# Nanobody design review: a salivary secreted peptide from Schizophora

The target was a salivary secreted peptide from Schizophora, a group of flies, and its sequence may represent only one domain of the protein.

Target sequence: MYLCSVVLLLLSTTYSINGLSGSGGEGNDYTYGSKATTDTLIARETITKSKMMLQTVTKTYTLTQAGTAKTITYIQITDLKRMRGASAEITSGGVGSTTVTIKFTSARGAGIKSQVEIWGST

The binding site combined several strands with a glycine-rich loop and a short, positively charged loop. The binder was a 117-residue nanobody.

Starting sequence: QLQLVESGGGLVQAGGSMRLSCAASGFTSINSYGWHRQAPGKQRELVAKIAGVVIVEDDSVKGRFTISRDNTKNTVYLQMNSLKVEDTAVYYCAATLFIGGRSYTYWGQGTQVTVSS

Predicted starting complex, target first:
């Protein structure tokens, strides 16, 4: 019983995880939420930082909305580099909030060039 | 079983045209598609990407290559016009998913494009 369960779990886990076979590693494009046709653009920014030899570099982006802030519904982070793109993570806020903070971390010896596109509703 | 299968590669004369296709099967959603290429002795590098409404094209292919997608078929295309010998490479399809807060890139097996003078 238990051994059969472990084998099924391994096969199921292997199938699900190995169904990701062919992955070259972590991707550098990130999509949060979904964009409705009635949503409006809050921000579109290109985040850049020059490389440093043998090092990672980081950059933090924080959305600031003037006036009546819209609720964020959709965030697209798109790597614009030819190769060796930066990773990104949301460190606060995001979909459902009126602000977001995103930390970008480069590959070692590479820079950052990513687009942040944020949409929301009133 | 997630798969990306490229097709459409082969031999073409310089100045000619070629269309690459990449069929994605087993995917529930795809956040972005890309075409990358690797020439002999070079690293694999981005040629074109489509992510939502964002299209990225490398400067070396500007005006000559066009990426497009058909979401009903889970297929991405690369239309290559005015081909140059320098475009000779193995072309790889890439699909990026967002799972559990992480971004993952899947790669096809590649298709050879050879441009002769």
């Amino acid at each position: 019983m238990y051994l059969c369960s472990v084998v099924l779990l391994l096969l199921s886990t292997t199938y699900s995880i190995n169904g990701l076979s062919g992955s070259g590693g972590e991707g550098n494009d990130y999509t949060y939420g979904s964009k409705a046709t009635t949503d409006t653009l809050i921000a579109r920014e290109t985040i850049t930082k020059s490389k440093m030899m043998l090092q990672t570099v980081t950059k933090t982006y924080t959305l600031t909305q003037a006036g009546t802030a819209k609720t964020i519904t959709y965030i697209q982070i798109t790597d614009l580099k030819r190769m060796r793109g930066a990773s990104a993570e949301i460190t606060s806020g995001g979909v459902g909030s009126t602000t977001v903070t995103i930390k970008f971390t480069s590959a070692r010896g590479a820079g950052i060039k990513s687009q942040v596109e944020i949409w929301g509703s009133t | 079983q997630l798969q990306l299968v490229e097709s459409g590669g082969g031999l073409v004369q310089a100045g000619g045209s070629m269309r690459l296709s990449c069929a994605a099967s087993g995917f529930t959603s795809i956040n972005s598609y890309g075409w990358h290429r690797q020439a002999p002795g070079k690293q694999r590098e981005l040629v074109a990407k489509i992510a939502g409404v964002v299209i990225v094209e490398d400067d070396s292919v500007k005006g000559r290559f066009t990426i497009s997608r058909d979401n009903t078929k889970n297929t991405v295309y690369l239309q290559m016009n005015s081909l140059k010998v320098e475009d000779t490479a193995v072309y790889y399809c890439a699909a990026t998913l967002f799972i559990g807060g992480r971004s993952y890139t899947y790669w096809g097996q590649g298709t050879q494009v050879t441009v002769s003078s």

All structures and binding outcomes here came from computation, and none was measured. Residues are numbered sequentially along each chain, without an antibody numbering scheme.

In the starting model, CDR3 made backbone hydrogen bonds with target Gly25 and Gly27 and leaned against target Tyr30 and Tyr32. CDR1 and CDR2 converged on target Asp29, while CDR2 and the adjoining framework reached along the target from Thr78 to Met83. Each mutant was compared with the baseline, meaning the best design up to that point.

## The target's Asp29–Tyr32 strand

When the binder carried p.Asn31Thr + p.Thr96Lys, its predicted affinity fell, and the starting design remained the baseline. Asn31 in CDR1 had packed against and hydrogen-bonded to target Thr31, while Thr96 in CDR3 had grazed target Asp29. The mutant could not be placed reliably, so neither mutation could be singled out.

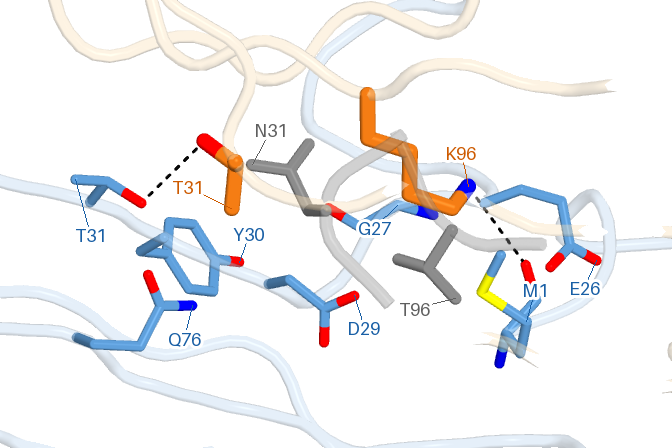
The p.Asn31Thr + p.Thr96Lys mutations near target Asp29 and Thr31, with old side chains gray, new ones orange and target residues blue. Here and below, any dashes link polar atoms that lie close in one sampled model; the text goes by what most predictions agree on, which may be fewer bonds.

The p.Phe98Leu mutant was predicted to bind far better and became the baseline. Leucine at this CDR3 position lay against target Tyr30 and Tyr32, just as phenylalanine had, but the pose shifted and binder Ser32 gained packing against target Asp29. The smaller side chain plausibly kept the hydrophobic contact with the tyrosine rings while letting the nanobody settle more closely.

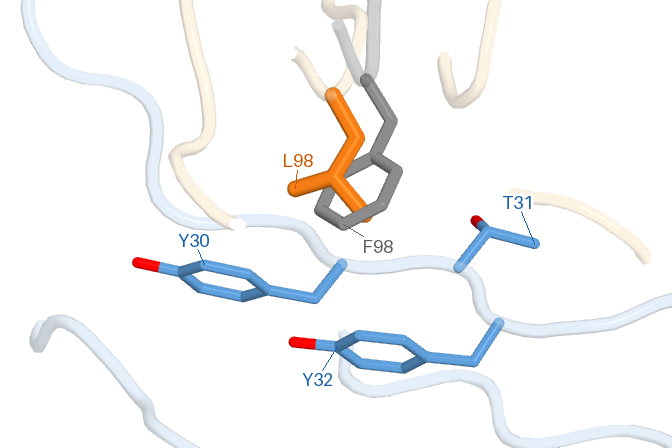
The p.Phe98Leu mutation beside target Tyr30, Thr31 and Tyr32.

## The surface from target Gln76 to Asp29

As for p.Ala51Gly + p.Thr105Arg, the binder ended up with far worse modelled binding, and the pair was dropped. In CDR2, Ala51 had brushed target Gln76 and Thr78, whereas glycine brushed only Gln76. In CDR3, Arg105 kept threonine's backbone bond to target Gly25, adding packing against Gly27 and a hydrogen bond to Asn28. Binder Gly52 and Val54 also gained contacts with target Gln76, although binder Ser32 lost its packing against target Asp29. These contacts did not readily explain so large a decline; glycine may have loosened CDR2.

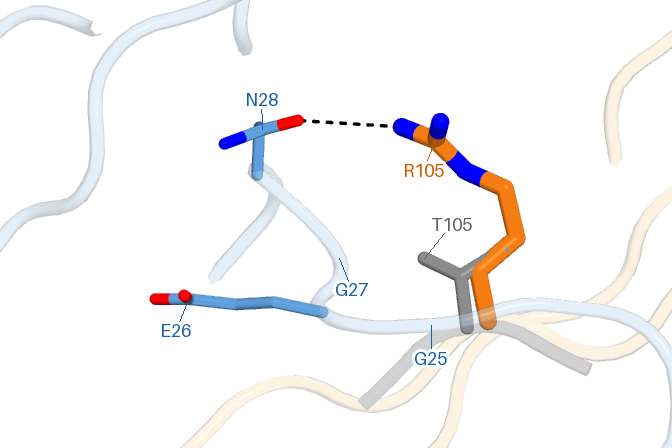
The p.Thr105Arg mutation beside target Gly25, Gly27 and Asn28.

Carrying p.Ala51Val + p.Gly52Leu, the nanobody was expected to be a much weaker binder than the baseline, which stayed in place. The small original CDR2 residues had skimmed the target, position 51 at Gln76 and Thr78 and position 52 at Tyr74 and Gln76. Enlarging both may have crowded that strand, though there was no dependable pose to confirm it.

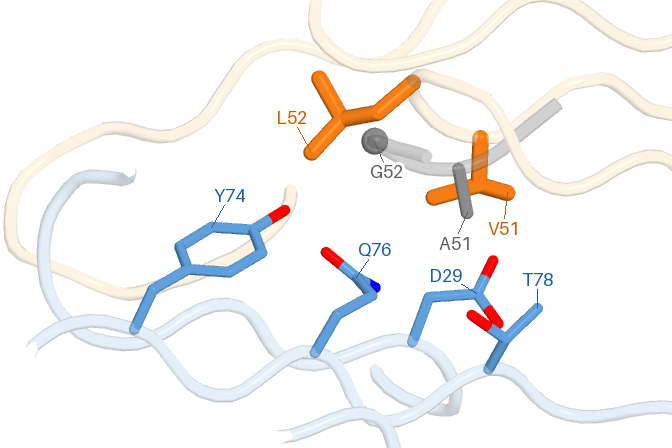
The p.Ala51Val + p.Gly52Leu mutations near target Tyr74, Gln76 and Thr78.

Per the model, binding after p.Ser32Arg moved sharply downward, so serine was kept. Binder Ser32 had nestled against target Asp29 and hydrogen-bonded to it. Arginine can pair with aspartate, yet this mutant had no convincing placement, suggesting that the space suited a short hydroxyl side chain and could not hold a long charged one.

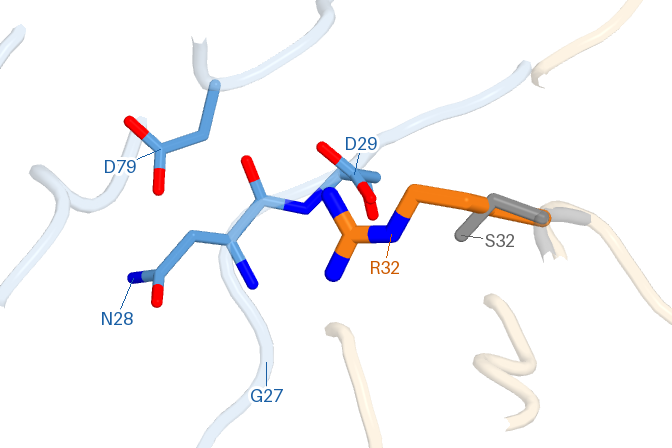
The p.Ser32Arg mutant laid onto the baseline pose, near target Asn28, Asp29 and Asp79.

When the binder carried p.Ala51Val alone, its computed affinity fell steeply, and alanine was retained. Valine replaced alanine's light touch with packing against target Asp29, Gln76 and Thr78 and a backbone hydrogen bond to Gln76. Binder Asn31 also gained a bond to the backbone of target Asp29. However, binder Ser32 lost its hydrogen bond and packing with that aspartate, and binder Val54 came away from target Thr78. The branched side chain apparently made its contacts at the expense of more valuable ones nearby.

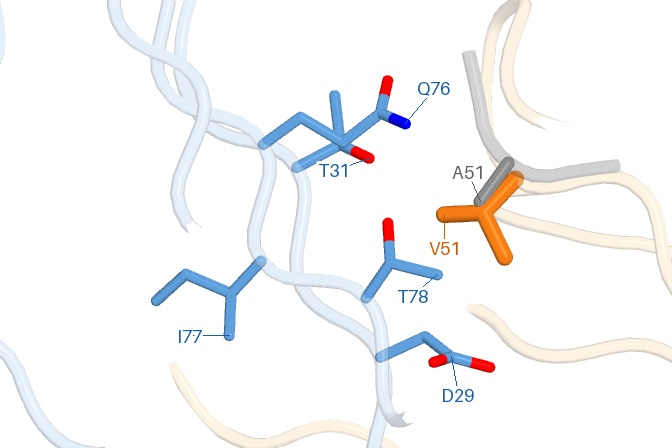
The p.Ala51Val mutation among target Asp29, Gln76 and Thr78.

## The target's glycine-rich loop and Thr78–Leu80 patch

The p.Asn31Ala + p.Thr105Arg mutant was predicted to bind about the same and was not adopted. Binder Ala31 gave up the hydrogen bond to target Thr31 but packed along Asp29, Tyr30 and Thr31. Binder Arg105 again kept the backbone bond to target Gly25 and added a hydrogen bond to Asn28. Elsewhere, binder Thr96 settled against target Asp29, and binder Gln43 left target Met83. Arginine was thus tolerable in this combination, which cast suspicion on glycine in the earlier p.Ala51Gly + p.Thr105Arg pair.

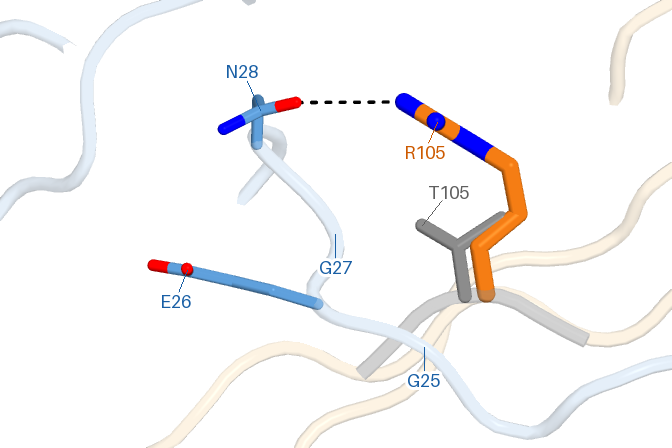
The p.Thr105Arg mutation alongside target Gly25 through Asn28.

As for p.Val56Met, the nanobody ended up binding about as well as before in the model, and valine stayed. Both side chains at this CDR2 position rested against target Leu80. A modest hydrophobic group seemed sufficient, with no evident benefit from methionine's longer reach.

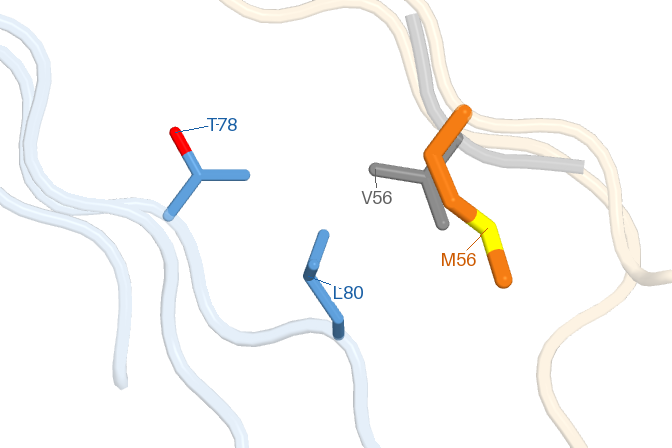
The p.Val56Met mutation beside target Thr78 and Leu80.

Carrying p.Val54His + p.Thr105His, the nanobody was predicted to be a far weaker binder, and both mutations were discarded. Binder Val54 had leaned on target Thr78, and binder Thr105 had bonded through its backbone to target Gly25. A rigid imidazole ring may have fitted poorly at either site, but without a trustworthy pose the cause remained open.

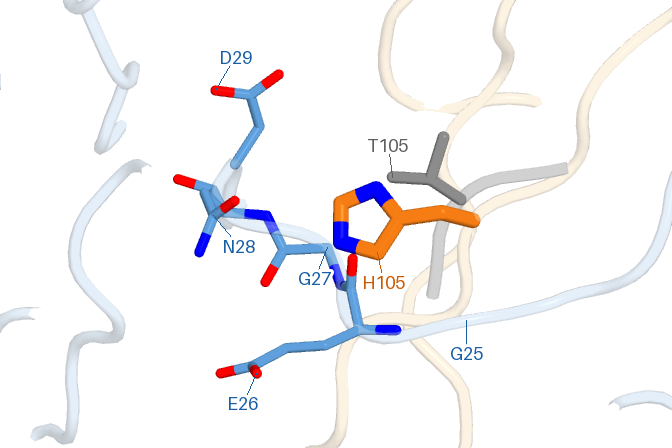
The p.Thr105His mutation, with the mutant laid onto the baseline pose, near target Gly25 through Asp29.

Per the model, binding after p.Val54Thr + p.Ile99Leu moved neither up nor down appreciably, leaving the baseline unchanged. Binder Thr54, similar in shape to valine, kept the packing against target Thr78 and added hydrogen bonds to Gln115 and Glu117. In CDR3, Ile99 had touched target Tyr15, whereas leucine found no lasting partner. A gain and a loss may have cancelled, or both may have mattered little.

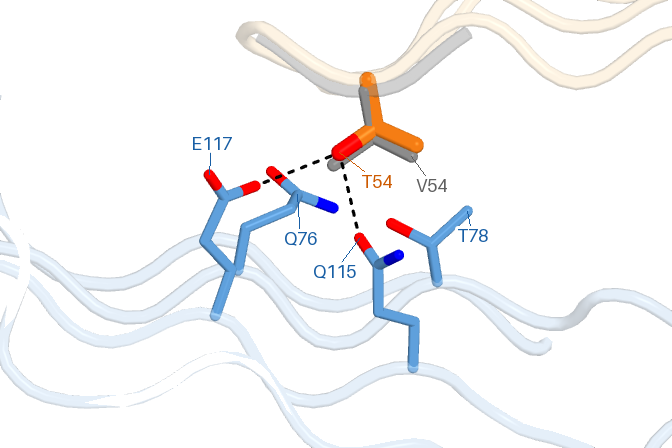
The p.Val54Thr mutation near target Thr78, Gln115 and Glu117.

## The binder's loops around target Asp29

When the binder carried p.Lys49Gly + p.Tyr106Thr, its predicted affinity dropped heavily, and the pair was rejected. Lys49 in CDR2 had packed against target Asp29, formed a salt bridge with it and hydrogen-bonded to the backbone of target Asp79. Glycine preserved none of this. Tyr106 in CDR3 had rested on target Ser23 and Gly24, while threonine merely grazed target Thr31 in a different pose. Losing the lysine's link between separate target segments was a likely cause, although it was not tested alone.

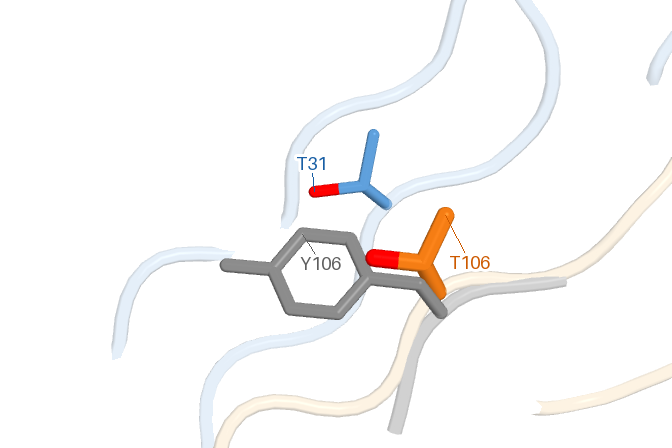
The p.Tyr106Thr mutation near target Thr31, with the old binder laid onto the new pose.

The p.Lys49Tyr + p.Ala51Leu mutant was computed to bind far worse and was set aside. No reliable complex emerged. Tyrosine lacked the charge with which binder Lys49 had paired with target Asp29, and leucine added bulk near target Gln76 and Thr78, where valine had already fared badly. Either change could have been enough.

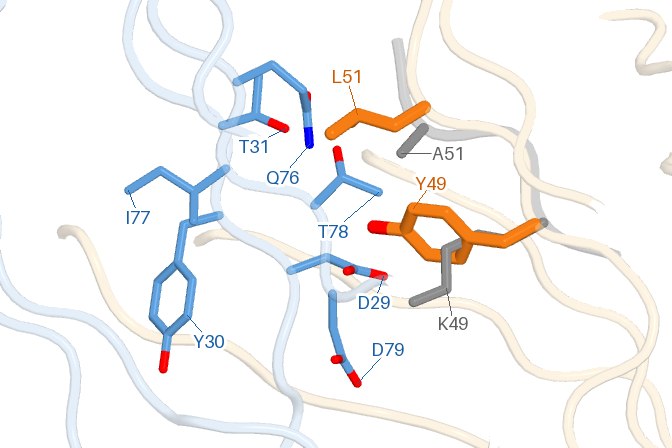
The p.Lys49Tyr + p.Ala51Leu mutant laid onto the baseline pose, near target Asp29, Gln76, Thr78 and Asp79.

As for p.Asn31Ser, the binder ended up with better predicted binding, and this mutant became the baseline. Binder position 31 exchanged its hydrogen bond and packing with target Thr31 for packing against Asp29, and binder Thr96 also closed onto that aspartate. The shorter side chain seemed to allow a snugger fit that outweighed the lost bond.

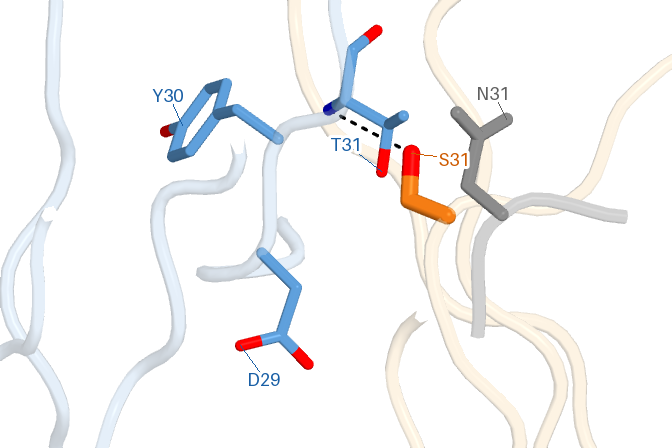
The p.Asn31Ser mutation beside target Asp29, Tyr30 and Thr31.

Carrying p.Ala51Gly + p.Leu98Glu, the nanobody was expected to bind much more weakly and was not taken forward. It adopted a different pose, with binder Gly51 just reaching target Ala66 instead of Gln76 and Thr78. Binder Glu98 made no consistent contact, whereas leucine had covered target Tyr30 and Tyr32. A carboxylate probably suited that aromatic patch poorly, but the glycine may also have contributed.

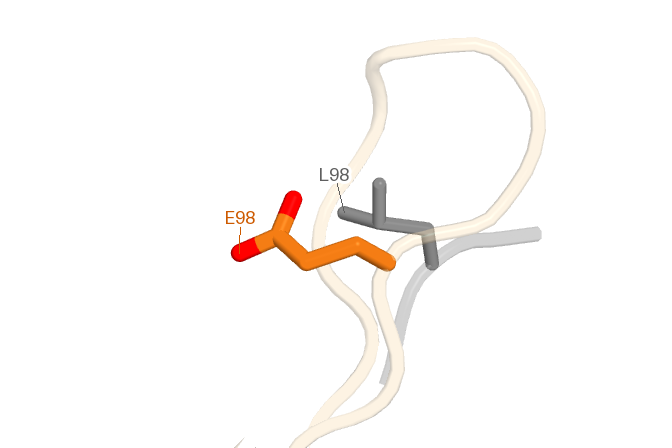
The p.Leu98Glu mutation, with the old binder laid onto the new pose and no target residue close enough to draw.

Per the model, binding after p.Thr96Arg + p.Thr105Arg moved far downward, so both threonines stayed. Binder Arg96 kept the packing against target Asp29 and added a salt bridge to it, along with packing and a hydrogen bond at Gly27. Binder Arg105 retained its backbone bond to target Gly25 and reached the backbone of Gly24, while binder Ser103 gained packing against target Asn28. The richer contacts did not explain the result. One possibility was the cost of confining another positive charge near an aspartate already paired with binder Lys49.

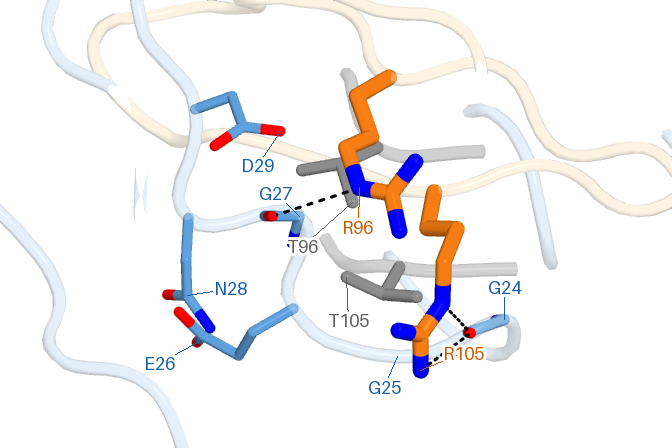
The p.Thr96Arg + p.Thr105Arg mutations along target Gly24 through Asp29.

## CDR1 and the flanks of the site

When the binder carried p.Ser31Ala + p.Tyr104Arg, its predicted affinity rose, and both mutations entered the baseline. Binder Ala31 extended serine's packing from target Asp29 to Tyr30 and Thr31 and made a backbone hydrogen bond to target Gln76. In CDR3, Tyr104 had only skimmed target Gly25 through Gly27, whereas arginine packed against Gly25. The pose shifted, separating framework Gln43 from target Met83 and costing framework Glu45 its packing and salt bridge with target Arg82. Closer seating of the CDRs presumably compensated, though neither mutation could be credited alone.

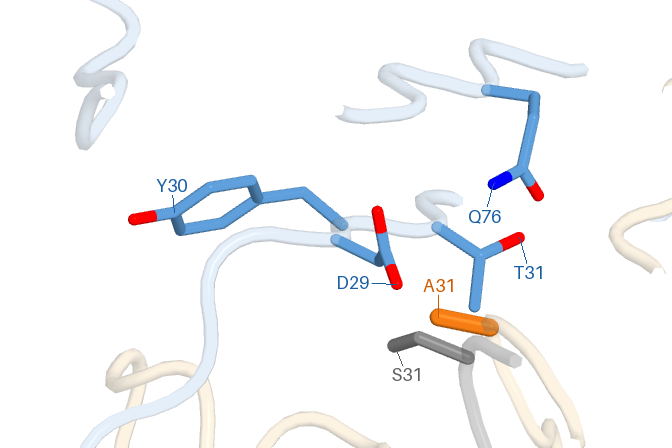
The p.Ser31Ala mutation among target Asp29, Tyr30, Thr31 and Gln76.

The p.Ile30Ala + p.Val54Ser mutant was modelled to bind better and took over as the baseline. Binder position 30 made only glancing contact with target Thr31 before and after. Binder Ser54 traded valine's packing against target Thr78 for a hydrogen bond to Gln115. The framework contacts with target Arg82 and Met83 returned, while binder Lys49 lost its packing against target Asp29 but kept the salt bridge. A small hydroxyl side chain may have suited this polar edge, although its effect was not separated from that of binder Ala30.

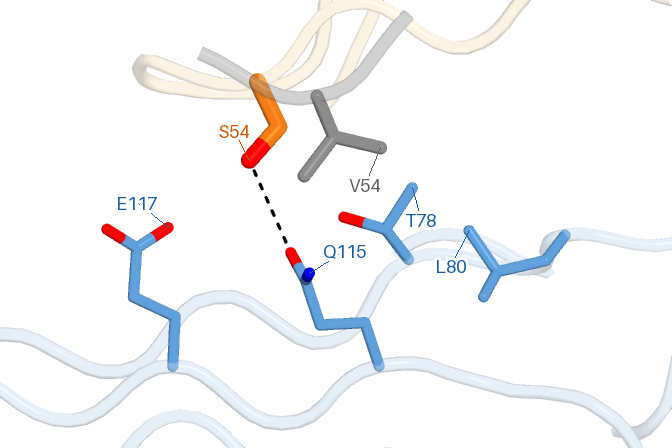
The p.Val54Ser mutation near target Thr78, Leu80, Gln115 and Glu117.

As for p.Ser32Tyr, the binder ended up with far worse computed binding, and the baseline stood. Serine's hydrogen bond and packing with target Asp29 disappeared, and tyrosine found no stable partner. As the pose shifted, binder Ala31 also lost its hold on target Asp29, Tyr30 and Gln76. Like arginine before it, tyrosine appeared too large for this position.

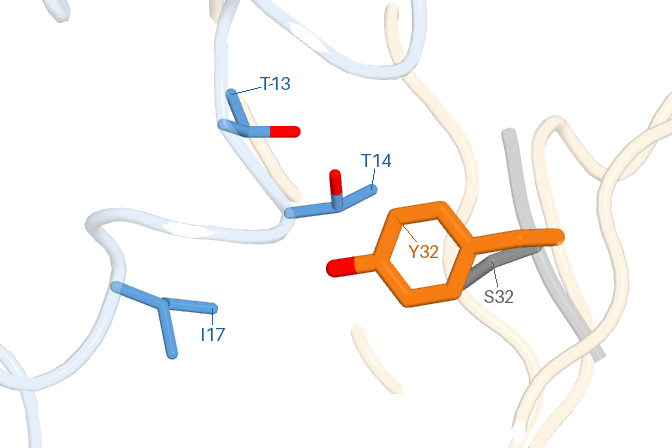
The p.Ser32Tyr mutation near target Thr13, Thr14 and Ile17, with the old binder laid onto the new pose.

## The interface as a whole

The best design overall was the starting nanobody with p.Ile30Ala + p.Asn31Ala + p.Val54Ser + p.Phe98Leu + p.Tyr104Arg. It was predicted to bind far better than the start, and its interface was modelled with confidence.

Final sequence: QLQLVESGGGLVQAGGSMRLSCAASGFTSAASYGWHRQAPGKQRELVAKIAGVSIVEDDSVKGRFTISRDNTKNTVYLQMNSLKVEDTAVYYCAATLLIGGRSRTYWGQGTQVTVSS

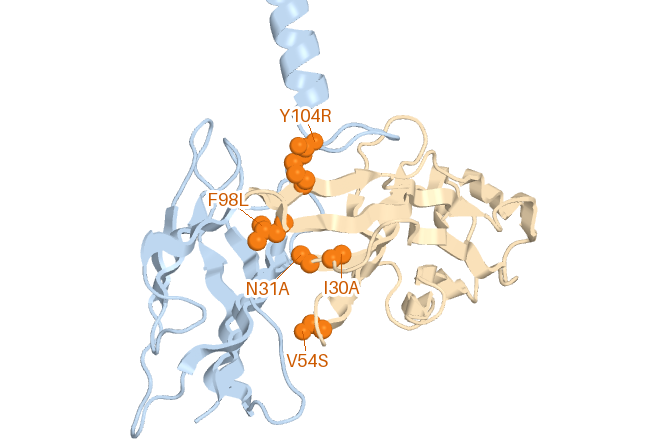
The whole final complex, with the target pale blue, the binder pale orange and side chains that differ from the start shown as orange spheres.

The predictions favored a close fit around target Asp29. On the binder, that meant Ser32 for a hydrogen bond, Lys49 for a salt bridge, compact Thr96 for packing, and a small alanine or serine at position 31. They also favored alanine at binder position 51, beside target Thr78, and leucine over phenylalanine at binder position 98, against target Tyr30 and Tyr32.

Around this center, binder Ser103, Thr105 and Trp107 held the target's glycine-rich loop through backbone hydrogen bonds. Target Arg82 was met by the binder's acidic Glu45 and Asp58 and the backbone of Leu46, although these positions were never varied. Binder position 56 accepted either hydrophobic valine or methionine against target Leu80. A small hydroxyl side chain at binder position 54 could reach target Gln115, but binder Ser54, Ala30 and Arg104 were each favored only as part of a pair.

The predictions argued against bulk at binder positions 32 and 51. Less directly, through paired mutations, they disfavored replacing Lys49 or introducing glycine at 51, a long positive side chain at 96 or a negative charge at 98. Overall, they favored side chains compact enough to preserve the fit around target Asp29 over larger ones that simply added contacts.